The target was a DUF309 domain-containing protein from Deinococcus.

Target sequence: MRTELREGARLFNEGRYWEAHEAWEAFWRTATGNERIYVQSLILLAAALHKRWVHGRLTRRNYEKALRYLSALPDEFDGVRLQVLAREVEEALEDCRVRPRLPLLPEHGDS

Starting minibinder: SSLLSFLFAKFDREMFEFFREVHRKDPKGFRKYIKEHHRMLREQLRKAAAASGGSEADEAELQQDLDMLDHKFDMMEDYIEEEAKQ

Predicted starting complex, target first:
């Protein structure tokens, strides 16, 4: 996996949603295919959480856009069960104590 | 990479600084200015995509670029308004 994807995931898990989206944007600019769709969905999920908890506004536009991108991907992508992630983010939009998590596994896995 | 990716990566700080100054000088008009600029850039993206053909892949890429542009403007607007509450 790209270093930017892992850095964004680490920041996301720490609740640093602005920084996570910036790391993922660097990857998004040159990504193609399903990797681009995947990282765009992550950016939009982070944007939704940032808006909710940093600016105190609950809108579902970014979350709903992210769901559309996720639906174009396999159920599991990059070691992430996408519908589980989407449910965790939805719960986190309603409850600040819910912390959605992305795996931080090394890229080991015998390819 | 898209026209949006190039523009935002290159001018991100300049666009923030421009709209920060717009907000400082005319806070009541800020939202109108930012919406008009956003609309102009959306139109530029649509025109560039139309010039490139019109395949389903091109239209999907255009939609991805429009969604990213909308996200960047939304975050910029929120950031500047929150910063101004300080």
């Amino acid at each position: 996996m790209r270093t930017e994807l892992r850095e964004g995931a680490r920041l996301f898990n720490e609740g640093r949603y602005w920084e996570a989206h910036e790391a993922w944007e660097a990857f998004w600019r040159t990504a193609t295919g399903n990797e681009r769709i995947y990282v765009q969905s992550l950016i939009l999920l982070a944007a939704a959480l940032h808006k909710r908890w940093v600016h105190g506004r609950l809108t579902r536009r970014n979350y709903e856009k992210a769901l559309r991108y996720l639906s174009a991907l396999p159920d599991e992508f990059d070691g992430v069960r996408l519908q589980v992630l989407a449910r965790e983010v939805e719960e986190a939009l309603e409850d600040c104590r819910v912390r959605p998590r992305l795996p931080l596994l090394p890229e080991h896995g015998d390819s | 990479s898209s026209l949006l990716s190039f523009l935002f990566a290159k001018f991100d700080r300049e666009m923030f600084e421009f709209f920060r100054e717009v907000h400082r000088k005319d806070p009541k008009g800020f939202r109108k200015y930012i919406k008009e600029h956003h609309r102009m850039l959306r139109e530029q993206l649509r025109k560039a995509a139309a010039a490139s053909g019109g395949s389903e892949a091109d239209e999907a890429e255009l939609q991805q670029d429009l969604d990213m542009l909308d996200h960047k403007f939304d975050m910029m607007e929120d950031y500047i308004e929150e910063e101004a509450k300080q």

All structures and binding effects described here were predicted by computation, and none is an experimental finding.

The first round made three binder mutations: F to V at position 16, M to R at position 75 and D to Q at position 78. F16 had rested on the target's W18, M75 had packed against W18, H21 and H50, and D78 had touched H55 while forming salt bridges with K51 and R57. Together, the changes decreased predicted affinity. V16 made no lasting contact, and Q78 hydrogen-bonded to H55 but lost both bridges. R75 paired with the target's E22 and E25 while leaving H50. The new polar contacts apparently did not repay the combined losses.

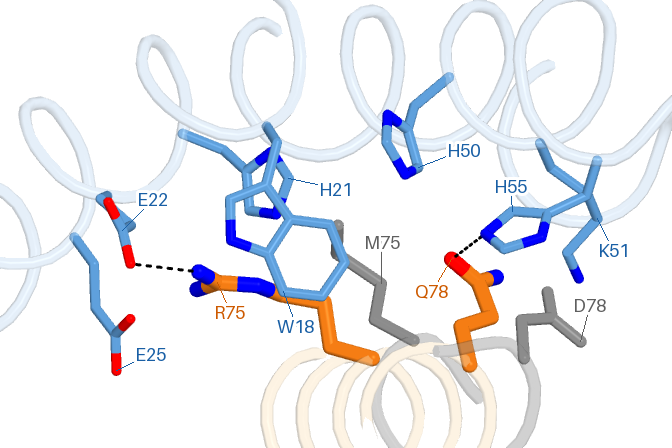
M to R at position 75 and D to Q at position 78 near the target's W18, H21, E22, E25, K51 and H55, with old side chains gray, new ones orange and target residues blue. Only one of the repeated predictions is pictured each time, with dashes for its possible hydrogen bonds; some don't hold up in repeat predictions, and the text doesn't count them.

The next round combined S to D at position 2, D to T at position 67 and K to A at position 72. S2 had no steady contact, D67 had bridged to the target's K65 and hydrogen-bonded to Y69, and K72 had bridged to E25. Predicted affinity fell far below that of the incumbent, still the starting design. No reliable pose emerged, so removing two salt bridges at once was only a plausible explanation.

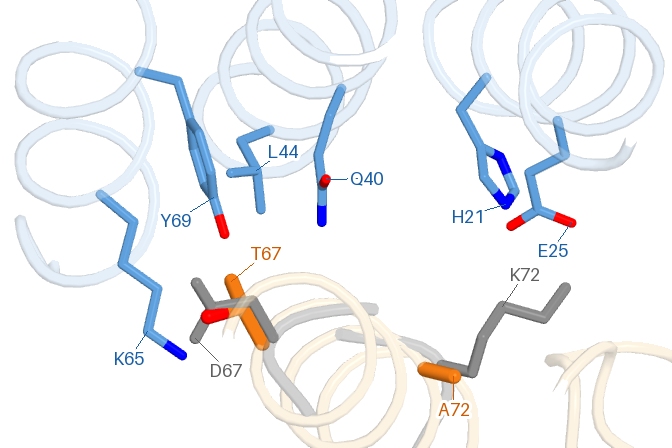
D to T at position 67 and K to A at position 72, overlaid on the earlier pose beside the target's E25, K65 and Y69.

Round three changed only M to L at position 75, where the methionine lay against the target's W18, H21 and H50. This was a setback for predicted binding. L75 kept W18 and H21 but lost H50, and the binder's F16 and H71 came away from W18 and I43, respectively. A branched side chain probably fitted this aromatic cluster less well than long, flexible methionine.

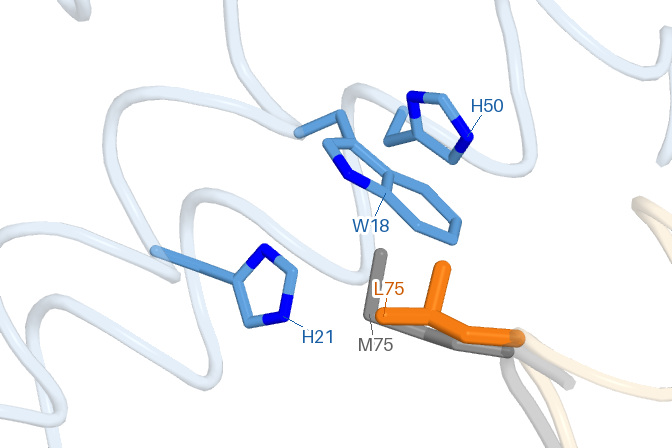
M to L at position 75, with the target's W18, H21 and H50.

Round four tried D to R at position 78, replacing the partner of the target's K51, R57 and H55. With this mutation, the binder was expected to underperform the incumbent by a wide margin. R78 put a positive charge beside K51 and R57, and the binder's F16, Q64 and M75 each lost a packing contact. Turning attraction into repulsion likely unsettled the wider interface.

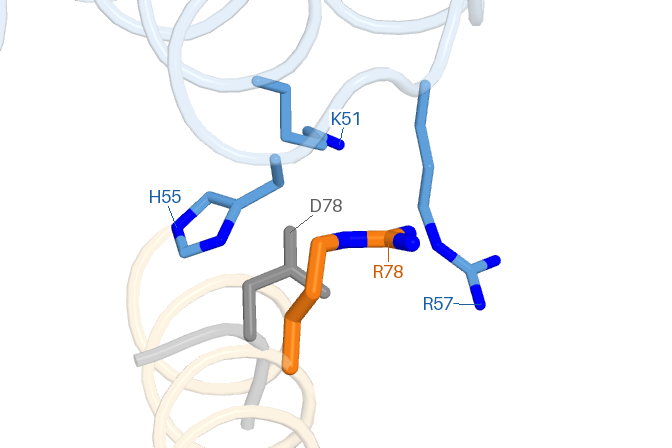
D to R at position 78, with the target's K51, H55 and R57.

Round five brought Q to K at position 64, D to L at position 78 and Y to S at position 79. Q64 had hydrogen-bonded to the target's R36 and packed on Q40 and Y69, D78 had held its two salt bridges, and Y79 had leaned on W18. The set lowered modelled affinity. K64 lost the R36 bond and Q40 packing, L78 touched its neighbors without pairing charges, and S79 still reached W18. The lost polar interactions may have been responsible, though no mutation was isolated.

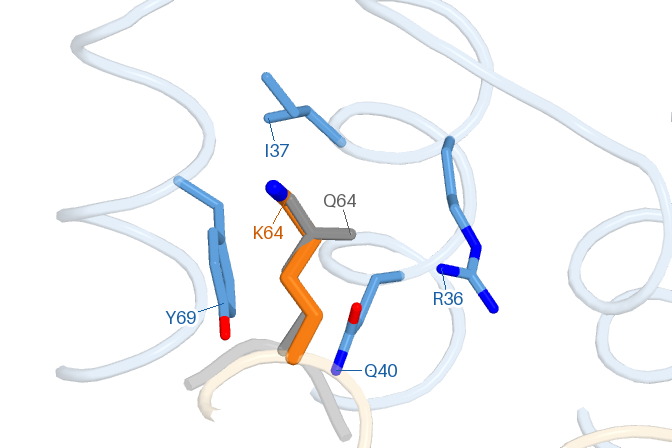
Q to K at position 64, with the target's R36, I37, Q40 and Y69.

In round six, the mutations were M to Q at position 68, D to L at position 70 and D to E at position 78. M68 had packed on the target's W28 and I43, D70 had paired with K65, and D78 with K51 and R57. Computed affinity was greatly diminished versus the incumbent. The complex could not be placed with confidence. Since E78 preserved the charge, the loss of a hydrophobic side chain at 68 and an acid at 70 were natural suspects.

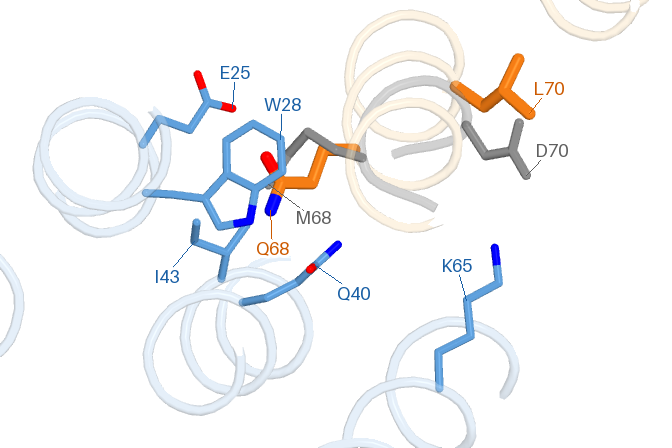
M to Q at position 68 and D to L at position 70, overlaid on the earlier pose near the target's W28, I43 and K65.

Round seven tested Q to D at position 64, whose glutamine contacted the target's R36, Q40 and Y69. It was a large setback for predicted binding. D64 kept the backbone hydrogen bond to Q40 and added a bond to Y69, but gave up the R36 bond and the packing on Q40. An acid might seem a good match for arginine, yet this one was probably too short to take glutamine's place.

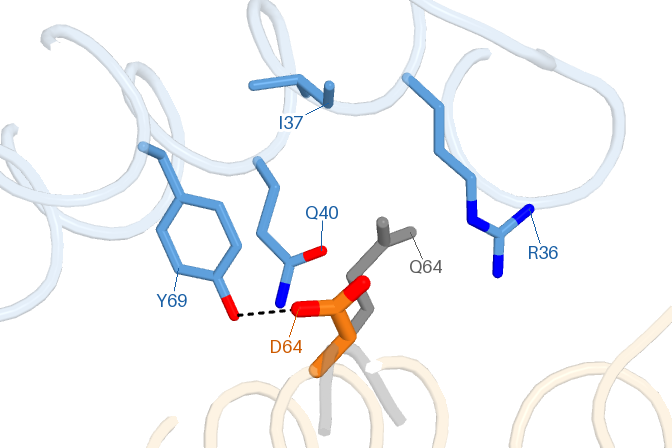
Q to D at position 64, with the target's R36, I37, Q40 and Y69.

Round eight made S to Y at position 1, at the binder's tip, where serine had no stable hold on the target. The variant was predicted to trail the incumbent. Y1 found no partner either, so the contacts did not explain the result.

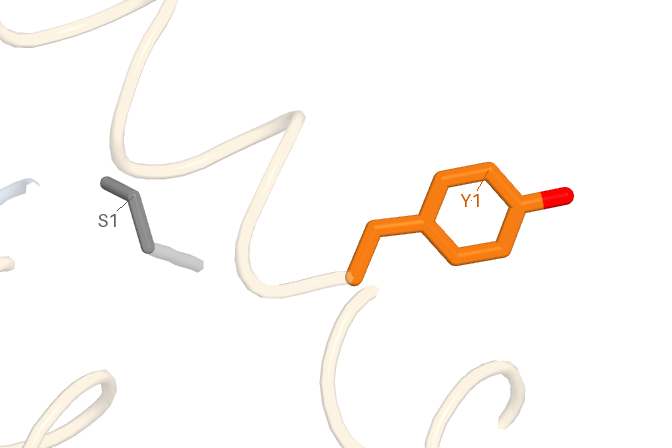
S to Y at position 1, with the old binder overlaid on the new pose and no target residue near enough to draw.

Round nine joined S to Y at position 5, Q to V at position 64 and M to V at position 68. S5 had no regular partner, Q64 had engaged the target's R36, Q40 and Y69, and M68 had lain on W28 and I43. These changes sharply decreased predicted affinity. The pose was uncertain, but short valines could presumably supply neither glutamine's side-chain hydrogen bond nor methionine's reach.

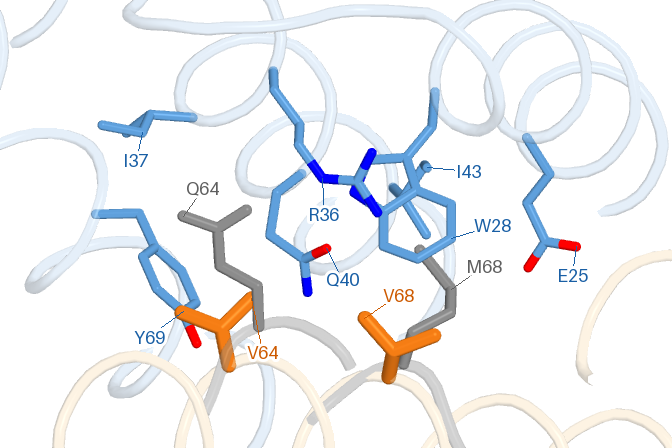
Q to V at position 64 and M to V at position 68, with the target's W28, R36, Q40, I43 and Y69.

Round ten introduced S to N at position 5, F to L at position 8 and Y to Q at position 79. Neither S5 nor F8 had touched the target consistently, while Y79 had packed on W18. Modelled affinity improved over the incumbent, and all three mutations were carried forward. L8 settled against the target's W28 and R29, N5 grazed R29, and Q79 retained W18. Extra contact from the binder's first helix was a likely reason, although the credit could not be divided.

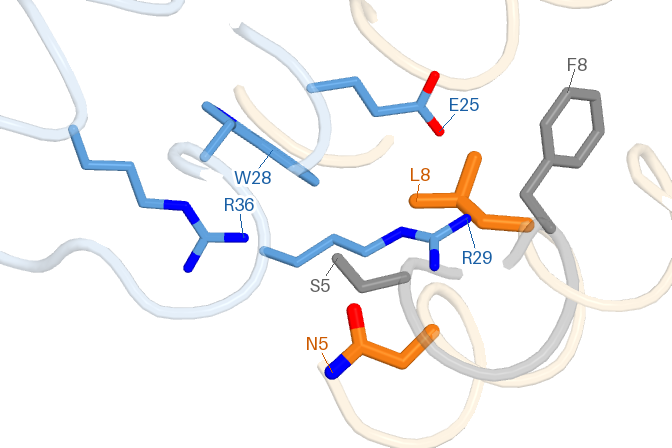
F to L at position 8 and S to N at position 5, with the target's E25, W28, R29 and R36.

Round eleven added A to D at position 9, S to K at position 52 and E to D at position 82. A9 had only brushed the target's R29, S52 had no steady contact, and E82 had rested on H55. The combination was an improvement for predicted binding and became the incumbent. D9 formed a salt bridge with R29, against which the binder's N5 now packed. D82 hydrogen-bonded to H55 and bridged to R57, while K52 stayed unengaged. Matching acids to the target's arginines plausibly helped.

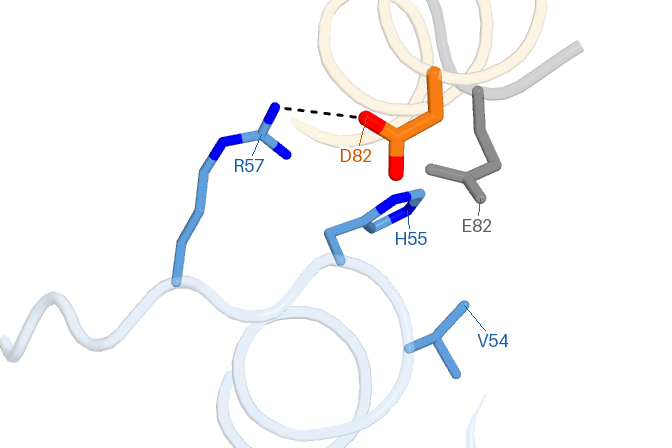
E to D at position 82, with the target's V54, H55 and R57.

Round twelve tried D to V at position 67, M to S at position 68 and K to Q at position 85. D67 had bonded to the target's K65 and Y69, M68 had spanned W28 and I43, and K85 had sat near the like-charged R57. This binder was expected to fall far short of the incumbent. V67 packed on L44 and Y69 but lost its polar bonds, S68 no longer reached I43, and the binder's N5, L8 and Q64 each shed a contact. Those losses seemingly outweighed any relief of repulsion at position 85.

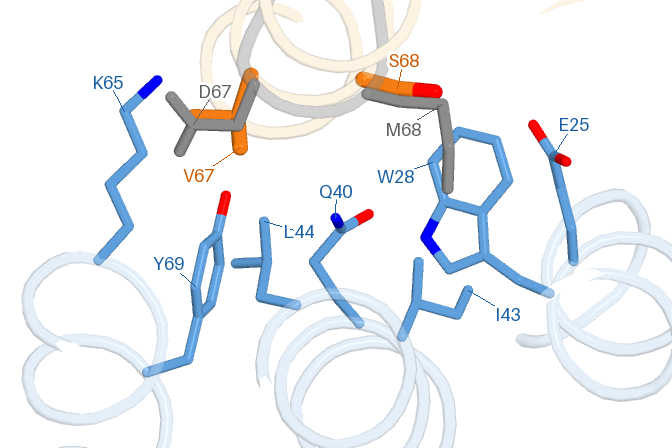
D to V at position 67 and M to S at position 68, with the target's W28, I43, L44, K65 and Y69.

Round thirteen paired M to S at position 68 with D to E at position 74 and D to Q at position 78. M68 had covered the target's W28 and I43, D74 had bridged to K51 and R61, and D78 to K51 and R57. The changes greatly reduced computed affinity. E74 kept its bridges and gained a hydrogen bond to N62, but S68 lost I43, Q78 kept only H55, and the binder's L8 left W28. The evidence pointed toward positions 68 and 78 without separating them.

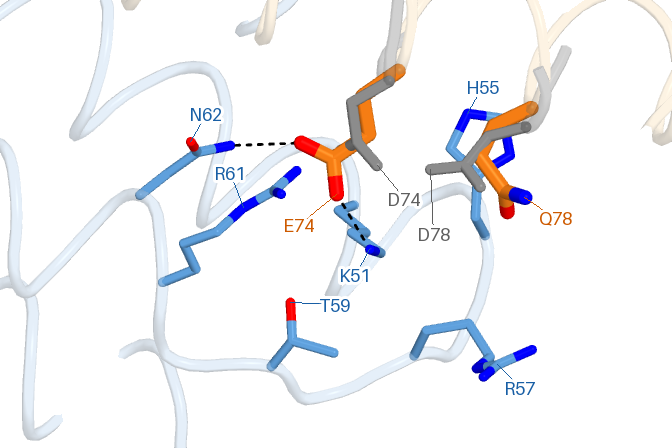
D to E at position 74 and D to Q at position 78, with the target's K51, H55, R57, R61 and N62.

Round fourteen made D to F at position 82, where the aspartate bonded to the target's H55 and R57. Predicted affinity stayed about level, and the incumbent was kept. F82 simply packed on H55, while the binder's Q79 took up a hydrogen bond to H55 and its E81 bridged to R57. These neighbors appeared to compensate for the missing acid.

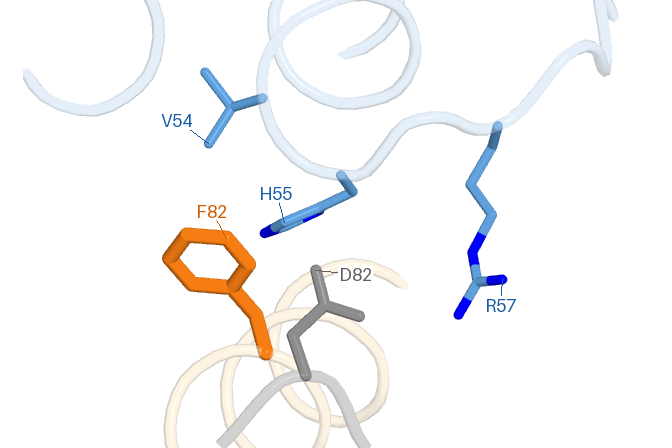
D to F at position 82, with the target's V54, H55 and R57.

Round fifteen changed K to A at position 47, a residue on the binder's second helix with no persistent target contact. The mutation was essentially neutral for predicted binding and was not adopted. The alanine also stayed clear of the target, consistent with a position outside the interface.

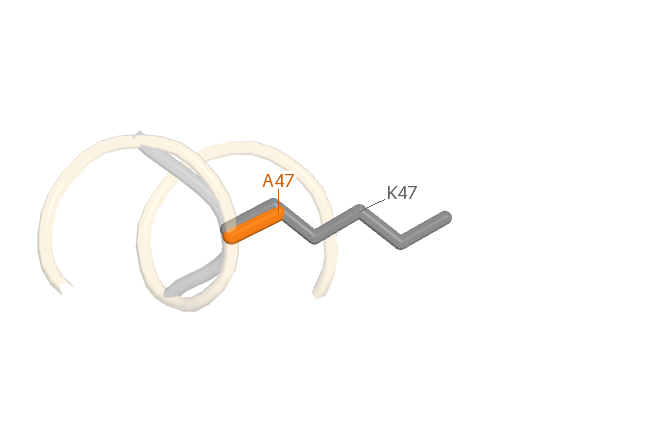
K to A at position 47, with no target residue within drawing distance.

Round sixteen tested H to M at position 71, where histidine packed on the target's H21, I43 and A47. With this mutation, the binder was predicted to outbind the incumbent, and it took over that role. M71 lay against I43, L44 and A47, and the binder's K72 gained a hydrogen bond to H21. A flexible, nonpolar side chain probably suited this aliphatic patch better than a polar ring.

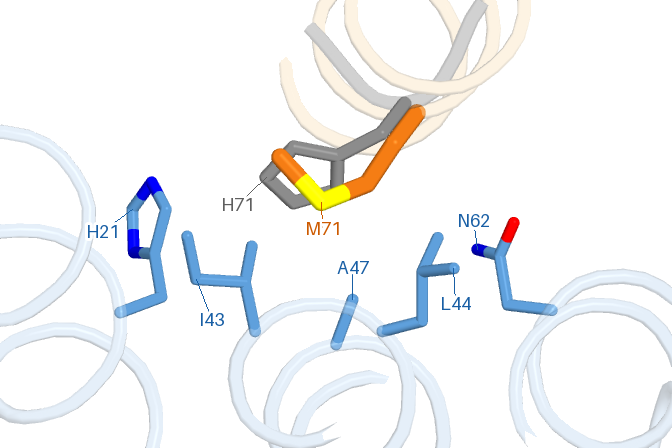
H to M at position 71, with the target's H21, I43, L44, A47 and N62.

That design, carrying the mutations from rounds ten, eleven and sixteen, was the best overall, with a confidently modelled interface and predicted binding far better than at the start.

Final minibinder: SSLLNFLLDKFDREMFEFFREVHRKDPKGFRKYIKEHHRMLREQLRKAAAAKGGSEADEAELQQDLDMLDMKFDMMEDQIEDEAKQ

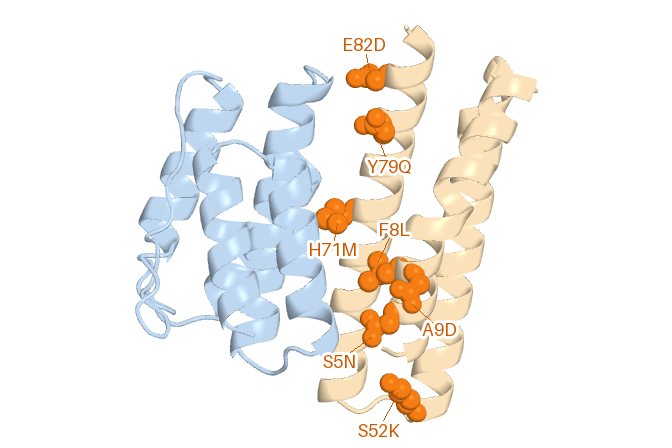
The whole final complex, with the target pale blue, the binder pale orange and side chains that differ from the start as orange spheres.

The predictions favored long, flexible, nonpolar side chains along the binder's third helix: M68 on the target's W28 and I43, M71 on I43, L44 and A47, and M75 among W18, H21 and H50. Around them, they favored glutamine at binder position 64 for the target's R36 and Q40, and complementary charges: D65 for R36, D67 and D70 for K65, D74 and D78 for K51, and K72 for E25. On the binder's first helix, L8 and D9 extended the interface over the target's W28 and R29. Support was most direct at positions 64, 71, 75 and 78, which were mutated singly, whereas 47 and 82 tolerated the substitutions tried alone. The changes to avoid, by these predictions, were a positive charge at 78, aspartate at 64, leucine at 75, the unexplained tyrosine at 1, and combinations that removed M68 or the acids facing K51 and K65.